Side-chain swaps in a minibinder against a WecB/TagA/CpsF glycosyltransferase

The target was a WecB/TagA/CpsF family glycosyltransferase from Paraburkholderia, possibly a single domain of it.

Target sequence: MTKFSIFGLEIIASASPEELASQLINANSRYAVSLNPEIISTAFQNSEYRHTIERADNIFADGAGIVWAVRRKYSARIARVPGCEVWEELMRIAYQKSLPVYLIGSSSSTVAATANKLRENIGTPICGFRDGYFAESELDQICQEIAKLEPRIVTVALGSPRQDFFIEHCRQTHPECLYLGVGGTFDAYAGHVKRAPEIWQKMNLEWLFRVVMQPSRIKRQGARLRFAVAVLTGLF

Starting binder: DSEELAEELAKAYNELKEEGIEDPVEFNLEFNKRAVEILADFFEREKEKGKKPKVDPSFFEQLKKLLNEIDTEEFKYVYEMFA

A model of the two together, with the target as the first chain:
């Protein structure tokens, strides 16, 4: 398994989401991180977070920016392995092997819709799910409830850094499980994505429209730009 | 105001088409450079009208610099990164 060091993080190269998902299950991996420029930017600003993700069993190249960084640093061409596709493959494997899955994060309606779609389209054995709107005082109780259900896979849609801190906490009570932070995957799977007006699409400017017109993206795009500057300067 | 922005982008697109760039990726990179300039100017005009800008003008300046420093192969990755 080929490994690369990007910004002090050791990432693994995989040929596809299917291959990576199989490797995570077969190796009994307990904590995987889908790496993107935002995670790297957050890790630079928060050493506790950096140390948390450094403890992952597997870190893989989710974002095109990571693939670009590997190409610039090592002259190597690796495949992009989108975290949402790895997640969906894990849901298929869970059905095939009868592995219970727990979902946590997003709004109550979104996570419920995600669970329903997984059951209908794949047959994934969902043992429980919960929205991401809970107080810190509830954290121990939530992790105990998850442990009681004995999931084999827990997918966490709380965003960075919160999702990885949550995973670290839950692993204390239920360590025999694959944890994966999935960010906005539930929203995407449930179909909650705004489309650019037709004129922007015709001009192939949809990415720029998203930067400009979607306020939830503005902070993330700043992090991506800082990442890009670091890659151009060779400080990675 | 969004109709005005769309017209400016369309005009720049058509002007660029007349320059005869045959490689589609090279054309897209050049057009996106111009689009970023148009957006930067647009949001500066909105700020001058007293409206609160959605994006810091320095963001567009850094984005212009990035697009000017990458080749067409790199543009494919950078494009996906911001998507």
């Amino acid at each position: 398994m080929t490994k690369f060091s990007i910004f002090g993080l050791e990432i693994i190269a995989s040929a596809s989401p299917e291959e990576l998902a199989s490797q995570l299950i077969n190796a009994n991996s307990r904590y995987a991180v889908s790496l993107n420029p935002e995670i790297i930017s957050t890790a630079f600003q928060n050493s506790e977070y950096r140390h948390t993700i450094e403890r992952a069993d597997n870190i893989f190249a989710d974002g095109a920016g990571i693939v670009w960084a590997v190409r610039r640093k090592y002259s190597a061409r690796i495949a992009r392995v989108p975290g949402c596709e790895v997640w969906e493959e894990l849901m298929r494997i869970a059905y095939q092997k009868s592995l219970p899955v727990y979902l946590i994060g997003s709004s109550s309606s979104t996570v419920a819709a995600t669970a329903n779609k997984l059951r209908e389209n794949i047959g994934t054995p969902i043992c429980g799910f919960r929205d991401g709107y809970f107080a810190e005082s509830e954290l121990d109780q939530i992790c105990q409830e998850i442990a009681k259900l004995e999931p084999r896979i827990v997918t966490v849609a709380l965003g960075s850094p919160r999702q990885d801190f949550f995973i670290e906490h839950c692993r204390q009570t239920h360590p025999e499980c694959l944890y994966l932070g999935v960010g906005g995957t539930f929203d995407a799977y449930a179909g909650h994505v705004k489309r650019a007006p037709e004129i922007w699409q015709k001009m192939n400017l949809e990415w720029l429209f998203r930067v400009v017109m979607q306020p939830s993206r503005i902070k993330r795009q700043g992090a991506r730009l800082r990442f890009a500057v670091a890659v151009l300067t060779g400080l990675f | 105001d969004s109709e005005e922005l769309a017209e400016e982008l369309a005009k720049a697109y058509n002007e660029l088409k007349e320059e005869g760039i045959e490689d589609p990726v090279e054309f897209n990179l050049e057009f996106n450079k111009r689009a970023v300039e148009i957006l930067a100017d647009f949001f500066e005009r909105e700020k001058e009208k007293g409206k609160k800008p959605k994006v810091d003008p320095s963001f567009f300046e850094q984005l212009k610099k990035l697009l000017n420093e990458i080749d067409t192969e790199e543009f494919k990755y950078v494009y996906e990164m911001f998507a």

All structures and binding effects described here came from computational prediction, not laboratory testing.

Round 1. F31W, F59S and F82Y were made in the starting binder, the initial reference. Phe31 had touched the target's Met203 and Leu205; Phe59, its Val211, Gln221 and Leu225; and Phe82, its Trp207, Arg224 and Leu225. The variant was predicted to be a poorer binder than the reference. No reliable pose emerged, and the three swaps could not be judged separately.

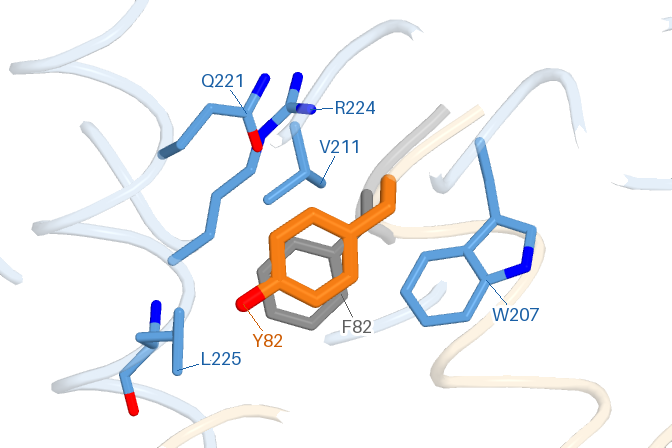
F82Y beside target Trp207, Arg224 and Leu225, with the old side chain gray, the new one orange and target residues blue. Dashes in these pictures mark polar contacts in a single prediction; the text goes by what most predictions agree on, which may be fewer bonds.

Round 2. V36E replaced a binder valine lying against the target's Leu208. Relative to the reference, it weakened the predicted interaction. The model could not place the variant confidently; a charge beside leucine was plausibly costly to bury.

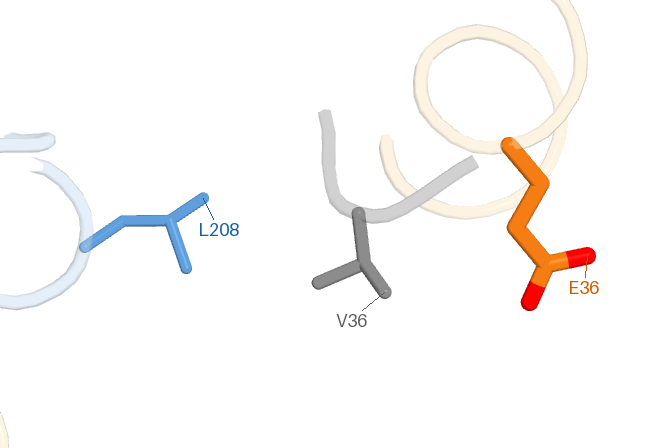
V36E near target Leu208, overlaid on the reference pose.

Round 3. N32Q was paired with F82Y. The binder's Asn32 had touched and hydrogen-bonded to target Trp207, which Phe82 also contacted. The pair reduced predicted binding. Its pose was uncertain, and neither swap was isolated.

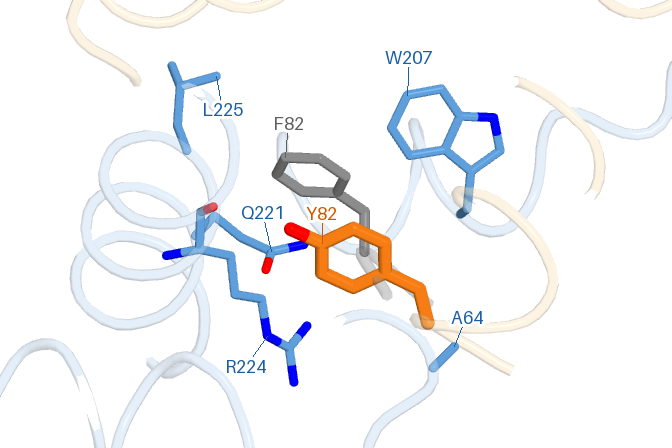
F82Y near target Trp207, Gln221 and Arg224, overlaid on the reference pose.

Round 4. L63Q, Y77L and F82Y went in together. The binder's Leu63 and Phe82 had both met target Trp207, while Tyr77 lay against target Val67, Trp68 and Arg71. The modelled interface bound worse, with no dependable pose. F82Y was common to three poorer variants, which made its added hydroxyl suspect, though it was never tested alone.

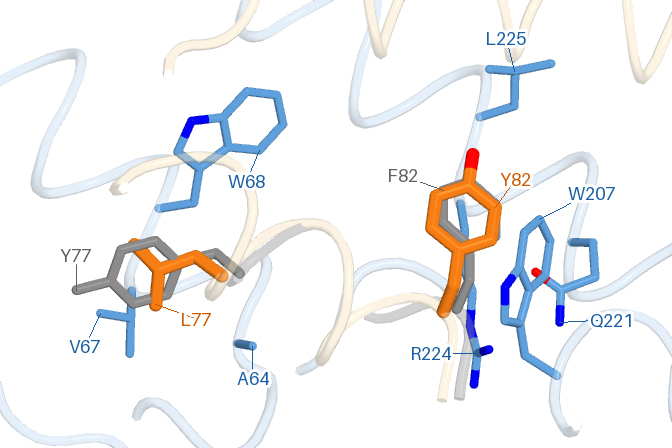
F82Y and Y77L with target Val67, Trp68, Trp207 and Arg224.

Round 5. Y79I replaced a binder tyrosine resting on target Trp207. The variant was predicted to be about as good a binder as the reference, which was retained. Ile79 kept that contact, while Phe82 reached target Val211 and Ala83 gained a backbone hydrogen bond to target Arg217. Nonpolar packing apparently sufficed here without a ring.

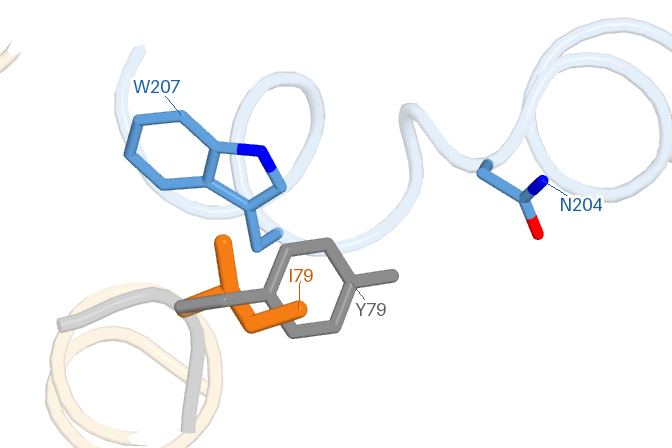
Y79I beside target Asn204 and Trp207.

Round 6. F82D changed the binder phenylalanine that packed against target Trp207, Arg224 and Leu225 and made backbone hydrogen bonds to Gln221 and Arg224. The swap weakened the predicted complex. No trustworthy pose was found. Despite the nearby arginine, the site seemed to prefer a nonpolar ring, consistent with the F82Y variants.

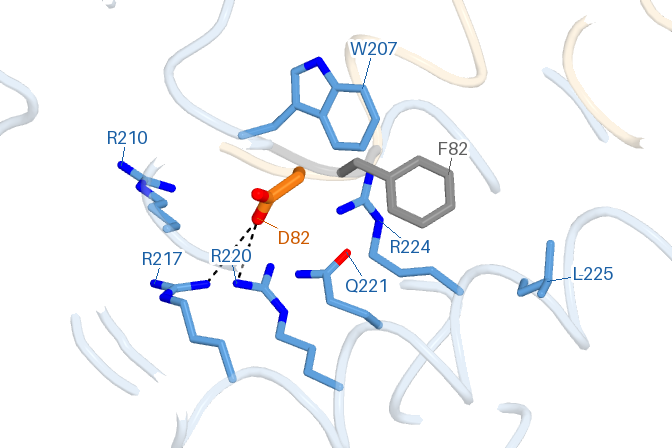
F82D among target Trp207, Gln221, Arg224 and Leu225.

Round 7. L39A shortened a binder leucine touching target Leu208 and Val212. The variant was predicted to be a far better binder and became the reference. Ala39 only grazed Leu208, but the binder's Ser2, Leu9 and Val55 gained contacts with target Met213, Met203 and Val211, respectively. Val36 lost Leu208, and Ala83 lost its backbone hydrogen bond to Arg224. Removing bulk may have let the binder settle more favorably against the target.

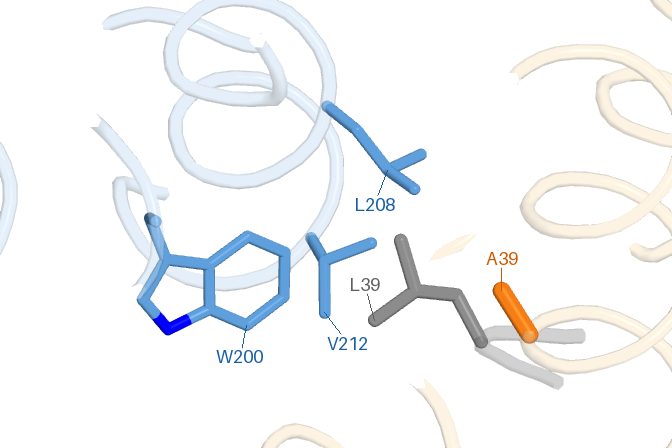
L39A with target Trp200, Leu208 and Val212.

Round 8. F59L was made in the new reference, where Phe59 spanned target Val211, Gln221 and Leu225. It made the predicted interaction much weaker. Leu59 reached only Val211, and the binder's Val55 shifted from Val211 to Val212. Leucine was probably too small to cover this patch.

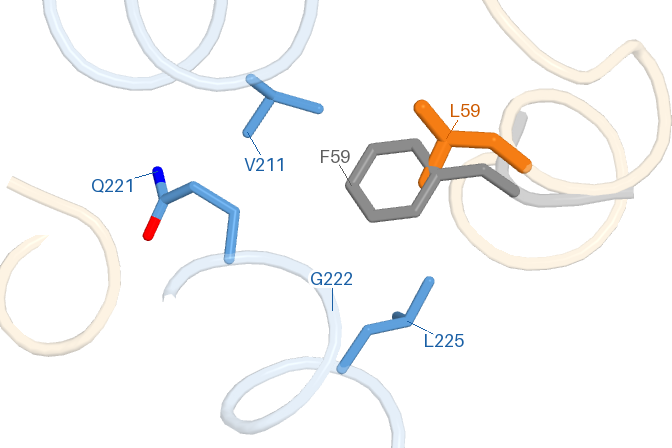
F59L with target Val211, Gln221 and Leu225.

Round 9. V55I, E74R and Y77W were combined. The binder's Val55 had touched target Val211, and Tyr77 target Val67 and Trp68; Glu74 had hydrogen-bonded to Trp68 and formed a salt bridge with Arg72. Predicted binding fell sharply. The pose was unresolved. Charge reversal opposite Arg72 was a plausible cause, though not isolated.

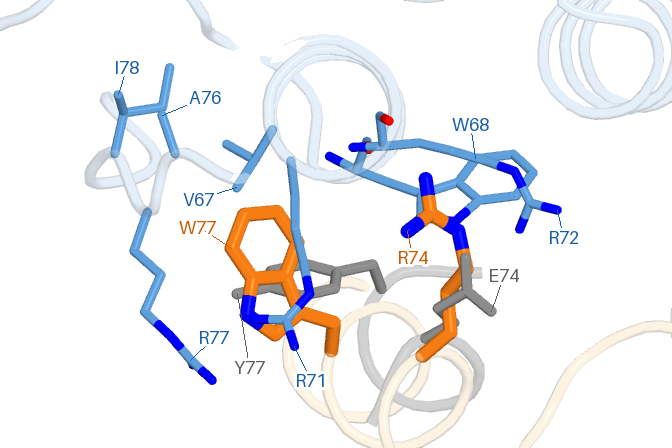
Y77W and E74R near target Trp68, Arg71 and Arg72, overlaid on the reference pose.

Round 10. L63N replaced a binder leucine packed against target Trp207 and Leu225. The interface was computed to bind worse. Asn63 lost Trp207 and scarcely met Leu225, and the binder's Met81 lost its packing on Arg224. An amide probably suited this nonpolar surface poorly, in keeping with the variant containing L63Q.

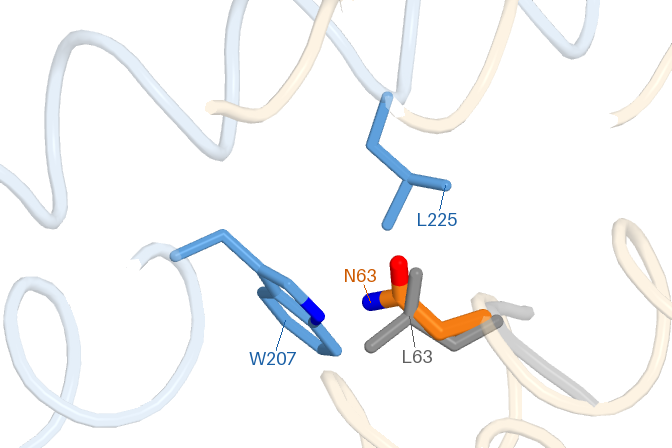
L63N beside target Trp207 and Leu225.

Round 11. F59L was combined with L66I. Phe59 had covered target Val211, Gln221 and Leu225, and Leu66 target Ala228 and Leu232. The variant was a worse predicted binder than the reference. Ile66 kept both contacts, but Leu59 missed Gln221, and the binder's Tyr79 lost a hydrogen bond to the target's Asn204 backbone. The drop was smaller than with F59L alone, perhaps because Leu59 now reached Leu225.

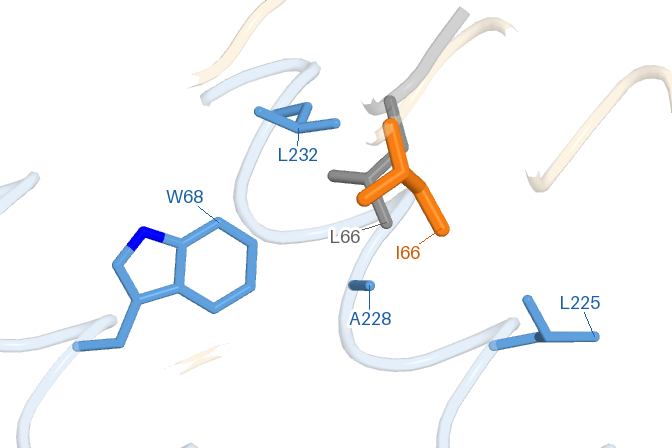
L66I with target Leu225, Ala228 and Leu232.

Round 12. A6P changed an alanine in the binder's first helix that touched target Trp200. The predicted complex held about as before, and the reference stood. Pro6 still met Trp200, although Ser2 lost target Met213. Proline may have been tolerated because it lay near the start of the helix.

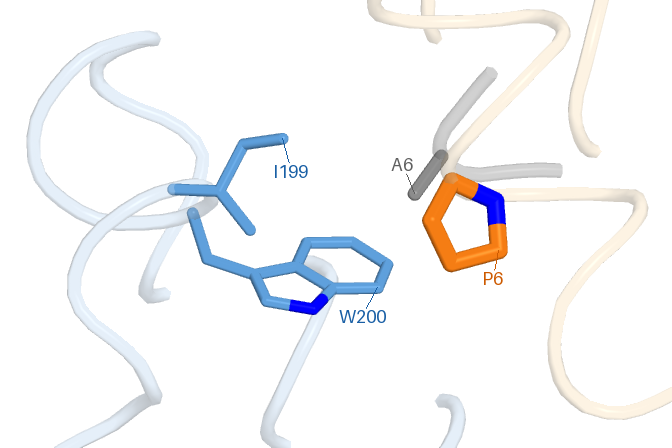
A6P beside target Ile199 and Trp200.

Round 13. F31G removed the binder ring lying on target Met203 and Leu205. The variant was predicted to bind more poorly than the reference. Gly31 made no lasting target contact. It likely left a hydrophobic patch uncovered and may also have loosened the second helix.

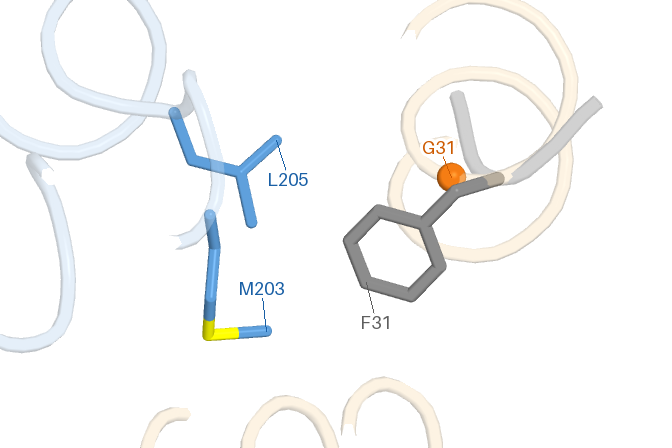
F31G with target Met203 and Leu205.

Round 14. V55I, E80S and M81L were made together. The binder's Val55 had touched target Val211; Glu80 had met target Ala64 and formed a salt bridge with target Arg80; and Met81 had packed against target Pro37, Gly65, Arg224 and Phe227. The predicted interaction became much weaker. Ile55 added Val212 and Ile218, but Ser80 lost the salt bridge and Leu81 lost Gly65. Those losses may have outweighed the gain, though their shares were unknown.

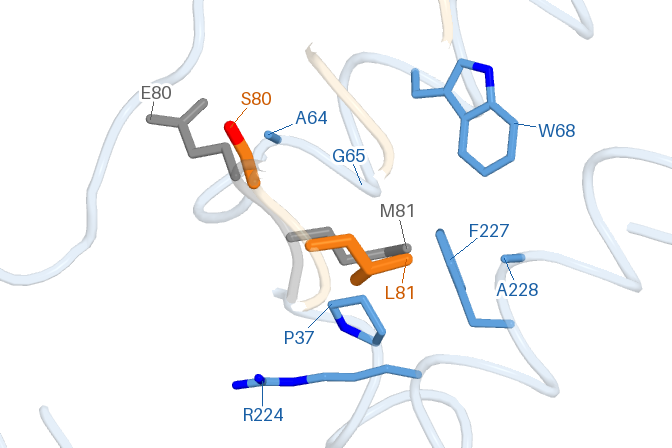
M81L and E80S with target Pro37, Ala64, Gly65, Arg224 and Phe227.

Round 15. N32Q was paired with Y79M. The binder's Asn32 had hydrogen-bonded to target Trp207, while Tyr79 had touched target Asn204 and Trp207 and hydrogen-bonded to the Asn204 backbone. The pair improved predicted binding and became the reference. Gln32 kept its bond to Trp207 and added bonds to the Met203 and Asn204 backbone; Met79 retained only Trp207. The longer amide may have taken over the tyrosine's polar role. N32Q had fared worse alongside F82Y, so its value could depend on context.

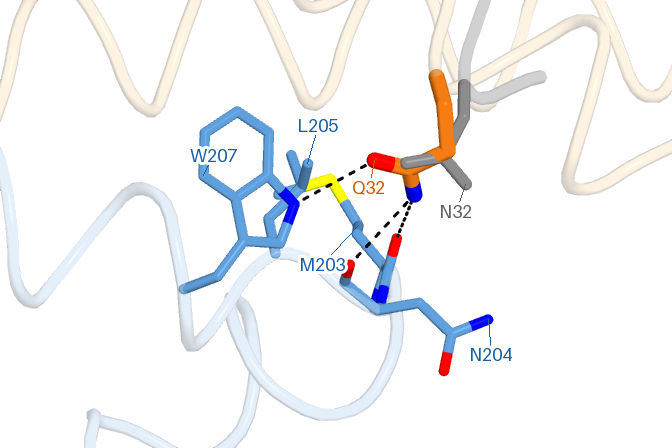
N32Q with target Met203, Asn204 and Trp207.

Round 16. V55I, Q62E and E73W were combined. The binder's Val55 had touched target Val211 and Ile218, and Gln62 target Leu225; Glu73 had formed salt bridges with target Arg71 and Arg77. The modelled interface bound better, and all three swaps were kept. Ile55 added Val212, Glu62 only brushed Leu225, and Trp73 lay against Trp68, Arg71 and Arg72. The binder's Tyr77 also gained a hydrogen bond to Arg71. Broader packing, possibly with cation–π attraction, may have outweighed the lost salt bridges. No swap could be credited alone, and V55I had also appeared in two much poorer variants.

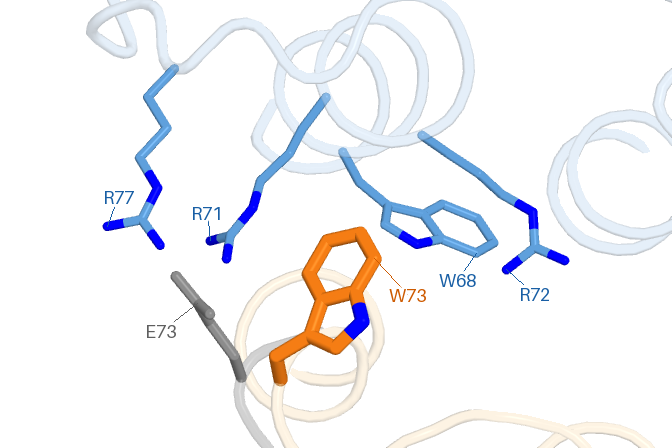
E73W with target Trp68, Arg71, Arg72 and Arg77.

The best design carried N32Q, L39A, V55I, Q62E, E73W and Y79M. It had a confidently modelled interface and was predicted to bind far better than the start.

Final binder: DSEELAEELAKAYNELKEEGIEDPVEFNLEFQKRAVEIAADFFEREKEKGKKPKIDPSFFEELKKLLNEIDTWEFKYVMEMFA

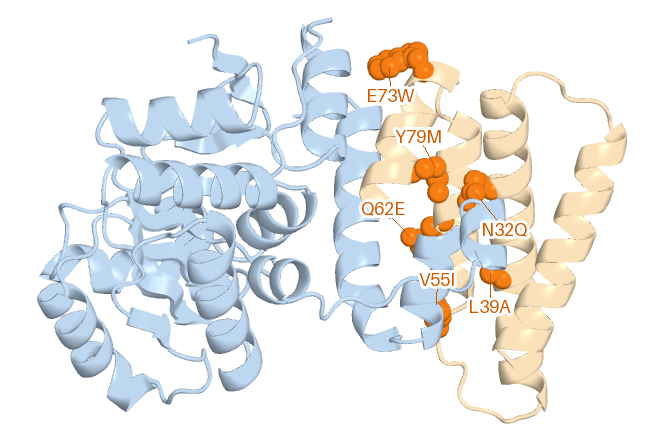
The final complex, with the target pale blue, the binder pale orange and the changed side chains as orange spheres.

Against this target, the predictions favored broad nonpolar coverage from Met203 to Leu225. On the binder, that meant phenylalanine at 31, 59 and 82, leucine at 63 and valine at 36, but a small alanine at 39, facing target Leu208. Position 79 accepted several hydrophobic side chains against target Trp207.

With less certainty, because they were tested only in combinations, the predictions favored binder Gln32 for hydrogen bonds to the target backbone, Ile55 and Met81 for packing, aromatics at 73 and 77 near target Trp68 and Arg71, and glutamates at 74 and 80 opposite target Arg72 and Arg80. They disfavored an acidic side chain at binder position 36 or 82, an amide at 63, and smaller replacements for the rings at 31 and 59.